The target is ribosome maturation factor RimM from Eubacteriales, possibly a single domain of it, and the starting design is a 120-residue nanobody.

Target sequence: MQKQFLEAGKIVNTHGVTGDIKVQSWCDSPEVLTDFDTLYLSPSEPVQVKKAYVHKGCVIMHLDGVDTCEAAEALRNRILYLNREDIDLPEDLVFIQDMIGLTVYDERTESVIGTLKEVLTTNPAHDMYVIRREGASDALIPACDPFLVSVDLEAGRLTVRTIEGLIE

Starting design: QVQLQESGGGLVQAGGSLRLSCAASGRTSWINAIAWFRQTPGKEREFVAAINWSDGSTLYADSVKGRLTISRGNAKNTVSLQMNVLKPDDTAVYYCAARLREYVGGFPYWGQGTQVTVSS

Backbone model:
């Protein structure tokens, strides 16, 4: 089940004296946050981003109406959210955040083999799924043909097709 | 959105060299990796090489190891494919493609392709 608003980062400090804030981004990609004109403090609380840039692994932002150090400090520890409607990406793409925790079903063995723990994106050609298994070590499955069959976010299922020897 | 534009294709004699370039524009902060693929008529696209945008790590298809080198280009948001000791079998349309950060999926963005022809 997809949430309309995605956690984008956390306001962890003030920056400077004119109301800038320091944001710790949602995962490993702080640059993504610099592409949005509007973020949200809650579903009913949009805020306009006047300036955003990456500095030392965090995002420094100036929000409209947050023009003093005191106003910025009042936002400390608040979560900033993205609205999915503001994301203009191809329909086939799935956010990693939405995939974590999916039940992993293997077509070859006709069984659930675990849950998706992590997606590794360090290989430039394809991702790797890290699957937490009960009573066994994590399994690694390439996120490409022929191993990836389908992702069904509504059902909470990631379907793969292993071959003998792929896991273990 | 990310837009990709290839350049540097052309006709070259066997044993020669060619340098392809891929320029990325648009939401380039979202790029995780750039790859080159190639396709000959009647065949499926073939992976050639890829480079991770953040750490510069590379991966090559076995058929091109030692002859082709992928690297970040001199210009911002560019990637180069240096092609040496070219063979007639390297004749193909070469495409660059981009993967995005924070998403799982293949390569959603592709350039229009540039023709490389290697004459014997």
């Amino acid at each position: 089940m997809q949430k309309q608003f995605l956690e984008a980062g956390k306001i962890v400090n003030t920056h400077g004296v004119t109301g800038d804030i320091k944001v710790q981004s949602w995962c490993d990609s702080p640059e993504v946050l610099t592409d949005f004109d509007t973020l949200y403090l809650s579903p009913s609380e949009p805020v306009q981003v006047k300036k955003a840039y990456v500095h030392k692994g965090c995002v420094i932002m100036h929000l409209d109406g947050v023009d003093t150090c005191e106003a910025a400090e009042a936002l400390r520890n608040r979560i900033l959210y993205l609205n999915r409607e503001d994301i203009d990406l191809p329909e086939d793409l799935v956010f990693i955040q939405d995939m974590i925790g999916l039940t992993v079903y293997d077509e070859r063995t006709e069984s659930v083999i675990g849950t998706l723990k992590e997606v590794l994106t360090t290989n430039p050609a394809h991702d790797m799924y890290v699957i937490r298994r009960e009573g066994a070590s994590d399994a690694l499955i390439p996120a490409c043909d022929p191993f990836l069959v389908s992702v069904d976010l509504e059902a909470g299922r990631l379907t793969v097709r292993t071959i003998e020897g792929l896991i273990e | 959105q990310v837009q990709l534009q290839e350049s540097g294709g052309g006709l070259v004699q066997a044993g020669g060299s060619l340098r392809l370039s891929c320029a990325a524009s648009g939401r380039t902060s979202w790029i995780n990796a750039i790859a080159w693929f190639r396709q000959t008529p009647g065949k499926e696209r073939e992976f050639v090489a890829a480079i991770n945008w953040s750490d510069g790590s590379t991966l090559y298809a076995d058929s091109v190891k030692g002859r082709l080198t992928i690297s970040r280009g001199n210009a911002k948001n560019t990637v180069s494919l240096q092609m040496n000791v070219l063979k007639p079998d390297d004749t193909a349309v070469y495409y660059c493609a981009a993967r995005l950060r924070e998403y799982v999926g293949g390569f959603p963005y592709w350039g229009q392709g540039t023709q490389v022809t290697v004459s014997s």

All structures and effects on binding are model predictions, with no experiment behind them. Residues are numbered sequentially along each chain, not by an antibody scheme.

The nanobody engages mainly through CDR3. Its Glu102 and Val104 form backbone hydrogen bonds with target Ile96 and Val94, while its Leu100 and Tyr103 lie against the hydrophobic surface around target Leu89. Binder Arg99 makes a salt bridge with Asp127 in the target's 121–127 loop, which also meets binder Asn32, Ala33, Phe47, Ala50, Asn52 and Phe107. From CDR1, Trp30 rests against target Val32, Asp35, Phe36 and Leu89.

## Candidate 1: R99M + L100V

R99M + L100V is predicted to weaken binding relative to the starting design. Methionine cannot reproduce arginine's salt bridge with target Asp127, and valine has less reach toward target Leu89. Either could matter, but the candidate cannot be placed reliably on the target, and neither substitution is kept.

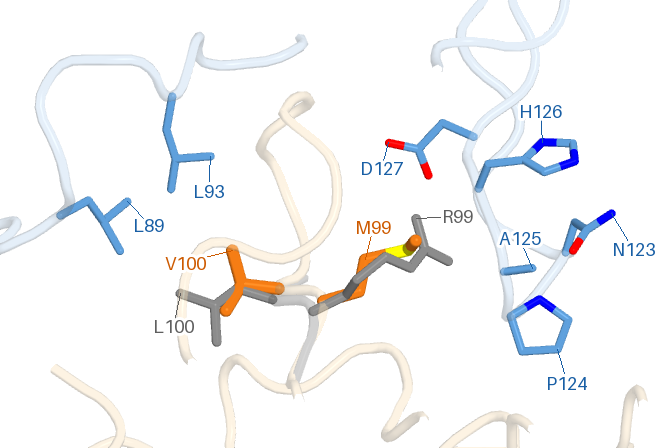
R99M + L100V near target Leu89 and Asp127, with old side chains in gray, new ones in orange and target residues in blue. Here and below, any dashes link polar atoms that lie close in one sampled model; only those that persist from model to model count as bonds in the text.

## Candidate 2: R27A + L100D

R27A + L100D gives a poorer predicted binder and is discarded. Binder Arg27 only grazes target Asp35, Asp86 and Asp88, whereas Leu100 sits against target Leu89. Removing a positive charge and adding a negative one may suit this acidic, partly hydrophobic surface badly, although no dependable pose supports that reading.

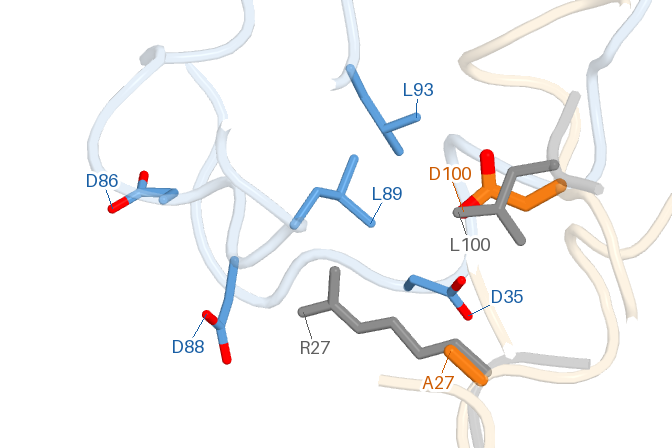
R27A + L100D laid onto the working design's pose, near target Asp35, Asp86, Asp88 and Leu89.

## Candidate 3: R101H

R101H is predicted to be neutral. Histidine keeps arginine's contact with target Ser29 and also touches target Asp28, perhaps offsetting the loss of a full positive charge. The working design retains Arg101.

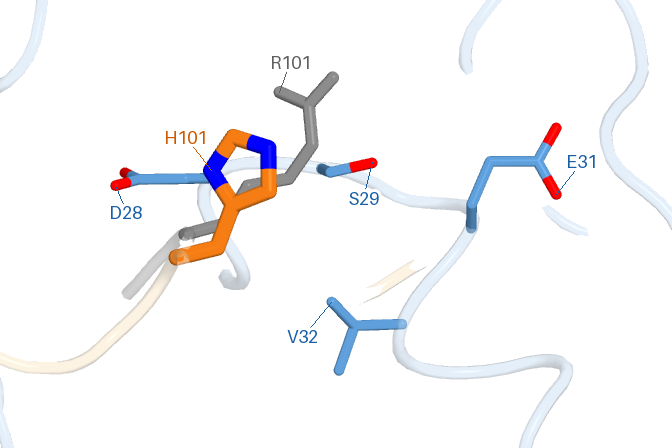
R101H beside target Asp28, Ser29, Glu31 and Val32.

## Candidate 4: L100W

The predicted effect of L100W is negative, so leucine stays. Tryptophan is also hydrophobic, but may be too bulky for the space beside target Leu89. Its own contacts are unknown because the modelled placement is uncertain.

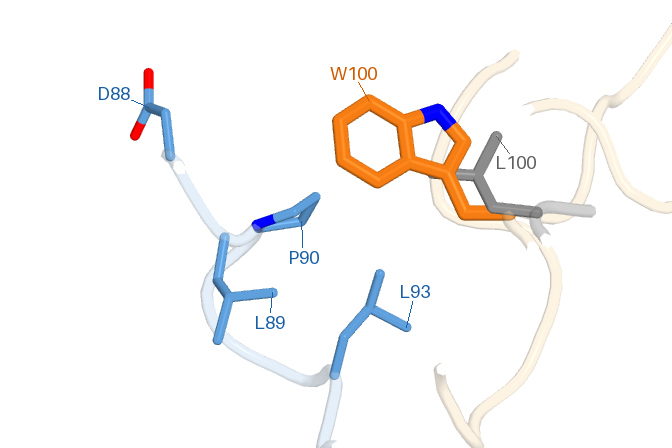
L100W beside target Asp88, Leu89, Pro90 and Leu93.

## Candidate 5: N52Y

N52Y leaves predicted binding about the same and is not adopted. Tyrosine preserves this CDR2 position's hydrogen bond to the backbone of target Thr122. Nearby contacts shift in what looks like an even trade: binder Leu59 replaces Ala33 against target Pro124, for example, and binder Gly105 gains a hydrogen bond to the target loop as Asn32 loses its own.

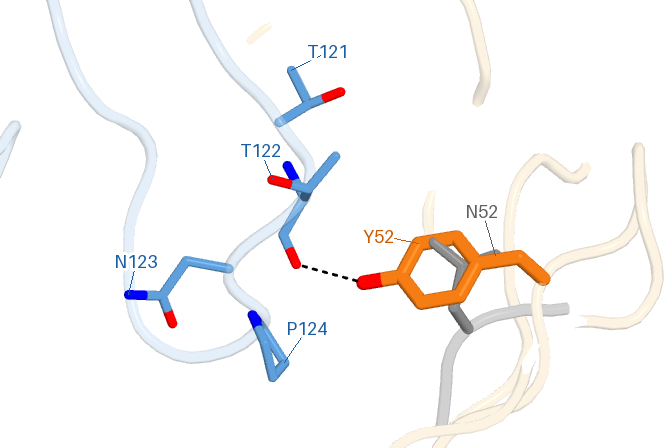
N52Y against target residues Thr121 to Pro124.

## Candidate 6: R27A + F107E

R27A + F107E is a predicted loss and is set aside. Besides removing the peripheral arginine, it puts a carboxylate where an aromatic ring lay against target Ala125. Lost packing and a more negative binder are both plausible causes, but there is no trustworthy pose and neither substitution is isolated.

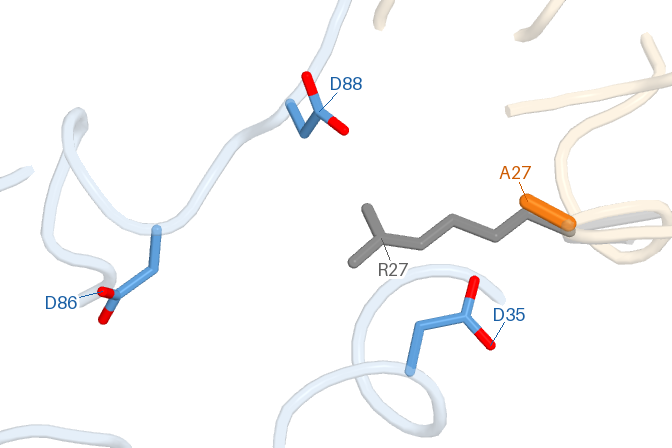
R27A laid onto the working design's pose, near target Asp35, Asp86 and Asp88.

## Candidate 7: N32S

N32S makes no appreciable difference to predicted binding. Asparagine in CDR1 hydrogen-bonds to the backbone of target Thr121, while the shorter serine finds no lasting partner, suggesting that this bond contributes little. The starting design remains the working design.

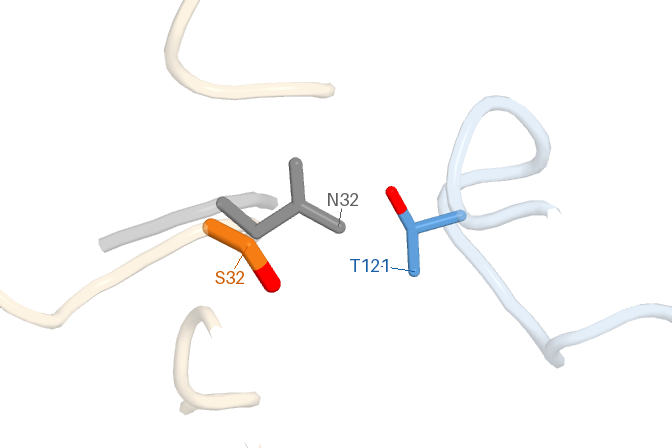
N32S opposite target Thr121.

## Candidate 8: R99K + R101H

R99K + R101H is predicted to strengthen binding, and both substitutions enter the working design. Lysine keeps the salt bridge with target Asp127 and bonds to the target backbone at Thr121 instead of Asn123 and Pro124. Histidine now hydrogen-bonds to target Asp28 and lies against Ser29 and Val32. Elsewhere, binder Arg27 gains a salt bridge with target Asp35.

Since R101H alone is predicted to be neutral, lysine seems necessary for this gain, though it may depend on the histidine.

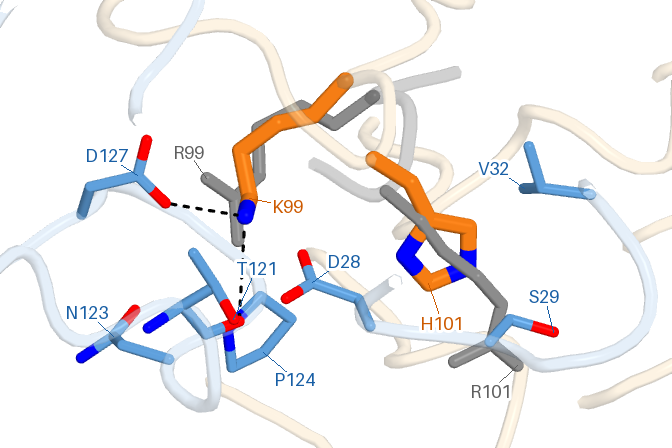
R99K + R101H with target Asp28, Ser29, Val32, Thr121 and Asp127.

## Candidate 9: V104T

V104T yields a better predicted binder and is carried forward. Threonine has nearly valine's shape, and it preserves the backbone pairing with target Val94 and the packing against target Ile96 and Met99. Contact with target Val119 goes, but hydrogen bonds form to target Asp127 and Tyr129. A hydroxyl appears well suited to this boundary between hydrophobic and polar surface. Binder Tyr103 also comes to rest on target Ile87.

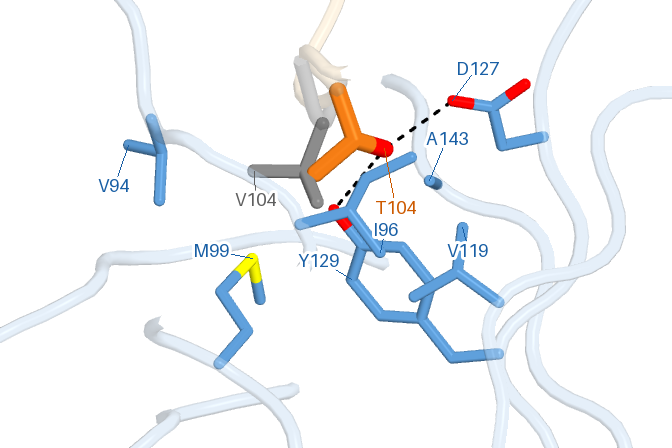
V104T among target Val94, Ile96, Met99, Asp127 and Tyr129.

## Candidate 10: H101R

The reversion H101R is predicted to be deleterious. Arginine hydrogen-bonds to target Ser29 but gives up histidine's contacts with target Asp28, and binder Lys99 loses its bond to target Thr121. His101 therefore seems to contribute in this background, possibly by helping to position the lysine, and it is retained.

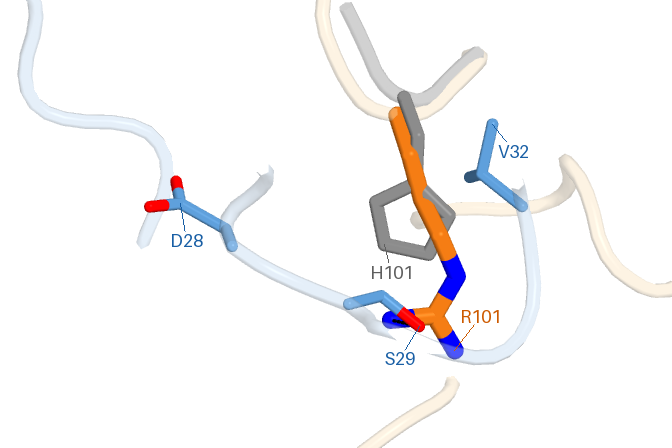
H101R beside target Asp28, Ser29 and Val32.

## Candidate 11: E102I

E102I brings a predicted gain and joins the working design. Glutamate lies against target Cys27, Val32 and Phe95, with its charge close to that of target Asp28. Isoleucine probably relieves this repulsion while offering a hydrophobic surface to the same cysteine and phenylalanine. Backbone pairing with target Ile96 persists, and binder Tyr103 gains a hydrogen bond to the backbone of target Asp88.

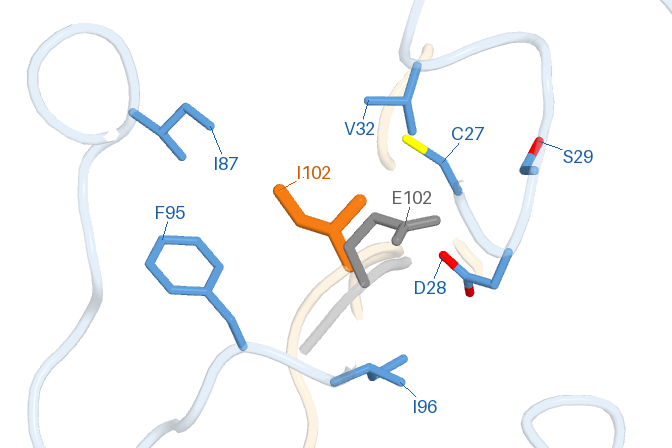
E102I among target Cys27, Asp28, Val32, Phe95 and Ile96.

## Candidate 12: I51M + I102T

I51M + I102T is predicted to weaken binding and is dropped. Binder position 51 hardly reaches target Pro124 with either side chain. Threonine at binder position 102 keeps the pairing with target Ile96 but loses contact with target Cys27 and Asp28, and binder Tyr103 leaves target Ile87. These changes point to the smaller, more polar threonine, although it is not tested alone.

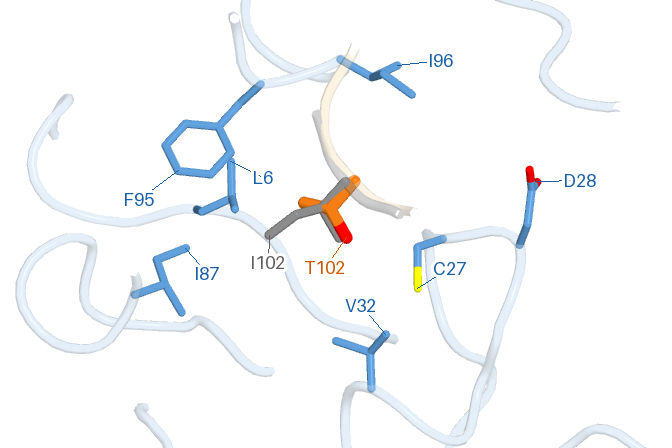
I102T among target Cys27, Asp28, Ile87, Phe95 and Ile96.

## Candidate 13: H101R + T104L

H101R + T104L produces a large predicted loss, and neither substitution is kept. No reliable binding arrangement emerges. H101R is already unfavorable in candidate 10, and the steeper fall here suggests an added cost from leucine, though the background differs. Leucine lacks the hydroxyl that can bond to target Asp127 and Tyr129. So does the tolerated starting valine, which makes leucine's size or shape a further suspect.

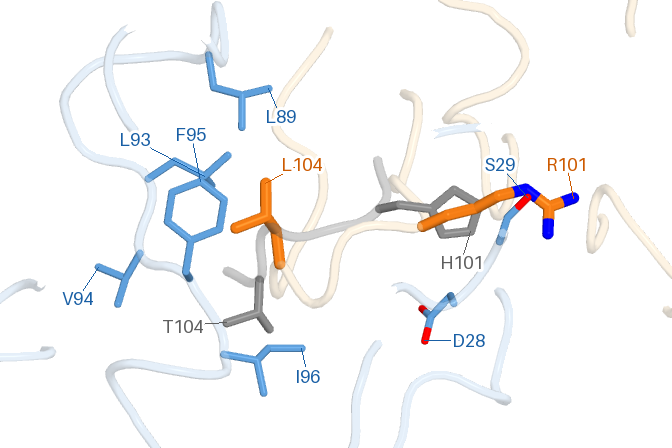
H101R + T104L with target Asp28, Ser29, Val94 and Ile96.

## Candidate 14: Y103F + P108A

Y103F + P108A is predicted to be beneficial, and the pair is adopted. Phenylalanine gives up tyrosine's contacts with target Asp88 but stays on target Ile87, Leu89, Pro90, Leu93 and Phe95, a hydrophobic patch that may prefer a ring without a hydroxyl. Alanine keeps proline's contact with target Pro90, loses that with Leu93, and might let CDR3 relax. Binder Ala50 newly touches target Ala125. The contacts do not clearly explain the gain or assign it to either substitution.

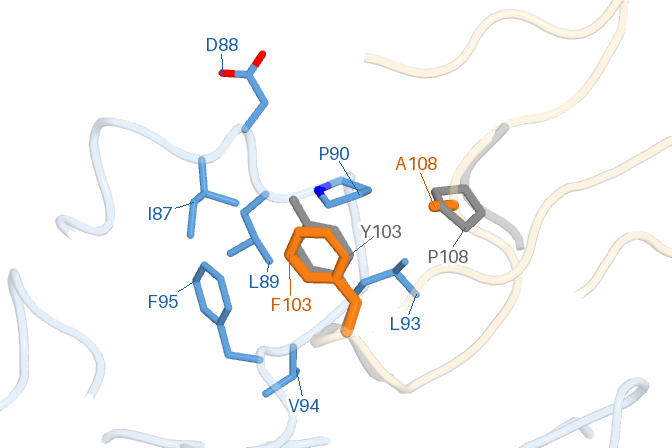
Y103F + P108A over target Ile87, Asp88, Leu89, Pro90, Leu93 and Phe95.

## Candidate 15: K99T

With K99T the predicted effect is negative, and lysine stays. Lysine forms the salt bridge with target Asp127 and bonds to the target backbone at Thr121 and Asn123. Threonine makes no persistent contact, presumably because it is short and uncharged.

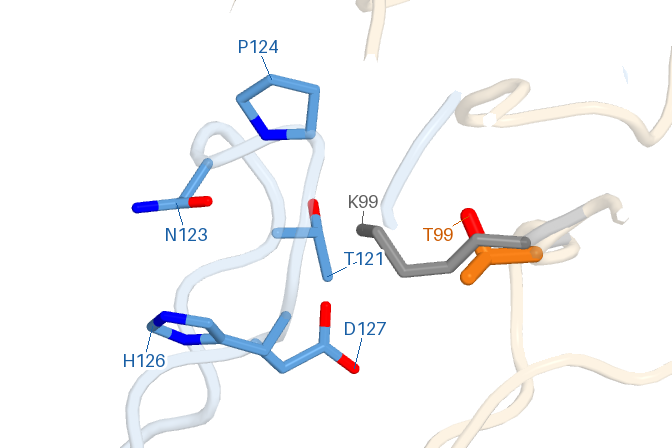
K99T facing target Thr121, Asn123, Pro124 and Asp127.

## The final design

Candidate 14 is the best overall. It carries R99K + R101H + E102I + Y103F + V104T + P108A, all in CDR3, and is a far better predicted binder than the starting design, with a confidently modelled interface.

Final design: QVQLQESGGGLVQAGGSLRLSCAASGRTSWINAIAWFRQTPGKEREFVAAINWSDGSTLYADSVKGRLTISRGNAKNTVSLQMNVLKPDDTAVYYCAAKLHIFTGGFAYWGQGTQVTVSS

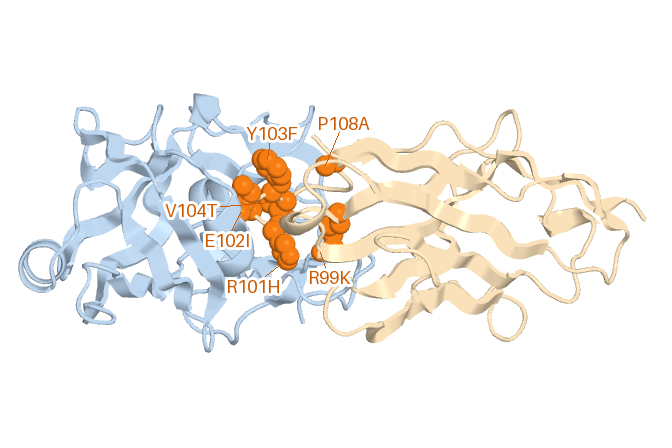
The final complex, with the target in pale blue, the binder in pale orange and side chains that differ from the start as orange spheres.

## What the target wants from a binder

The predictions favor a CDR3 whose backbone pairs with target Val94 and Ile96, with side chains matched to the surrounding surface. They prefer a long, positive residue at binder position 99 to reach target Asp127 and, alongside Lys99, histidine at 101 to engage target Asp28. Binder positions 102 and 103 do best in the models as hydrophobic isoleucine and phenylalanine around target Phe95, and 104 as a compact threonine bonding to target Asp127 and Tyr129. Outside CDR3, binder Trp30 on the target's Val32–Phe36 stretch and Ala33, Phe47 and Ala50 against target Pro124 and Ala125 support the interface, though none is varied. Binder positions 32 and 52 tolerate the substitutions tried.

The predictions disfavor an uncharged residue at binder position 99 and an acidic one at 102. Paired substitutions also argue, less firmly, against threonine at 102, leucine at 104, and removing Arg27 while adding a carboxylate. Every candidate that replaces binder Leu100 is a poorer predicted binder, so the models favor leaving it in place.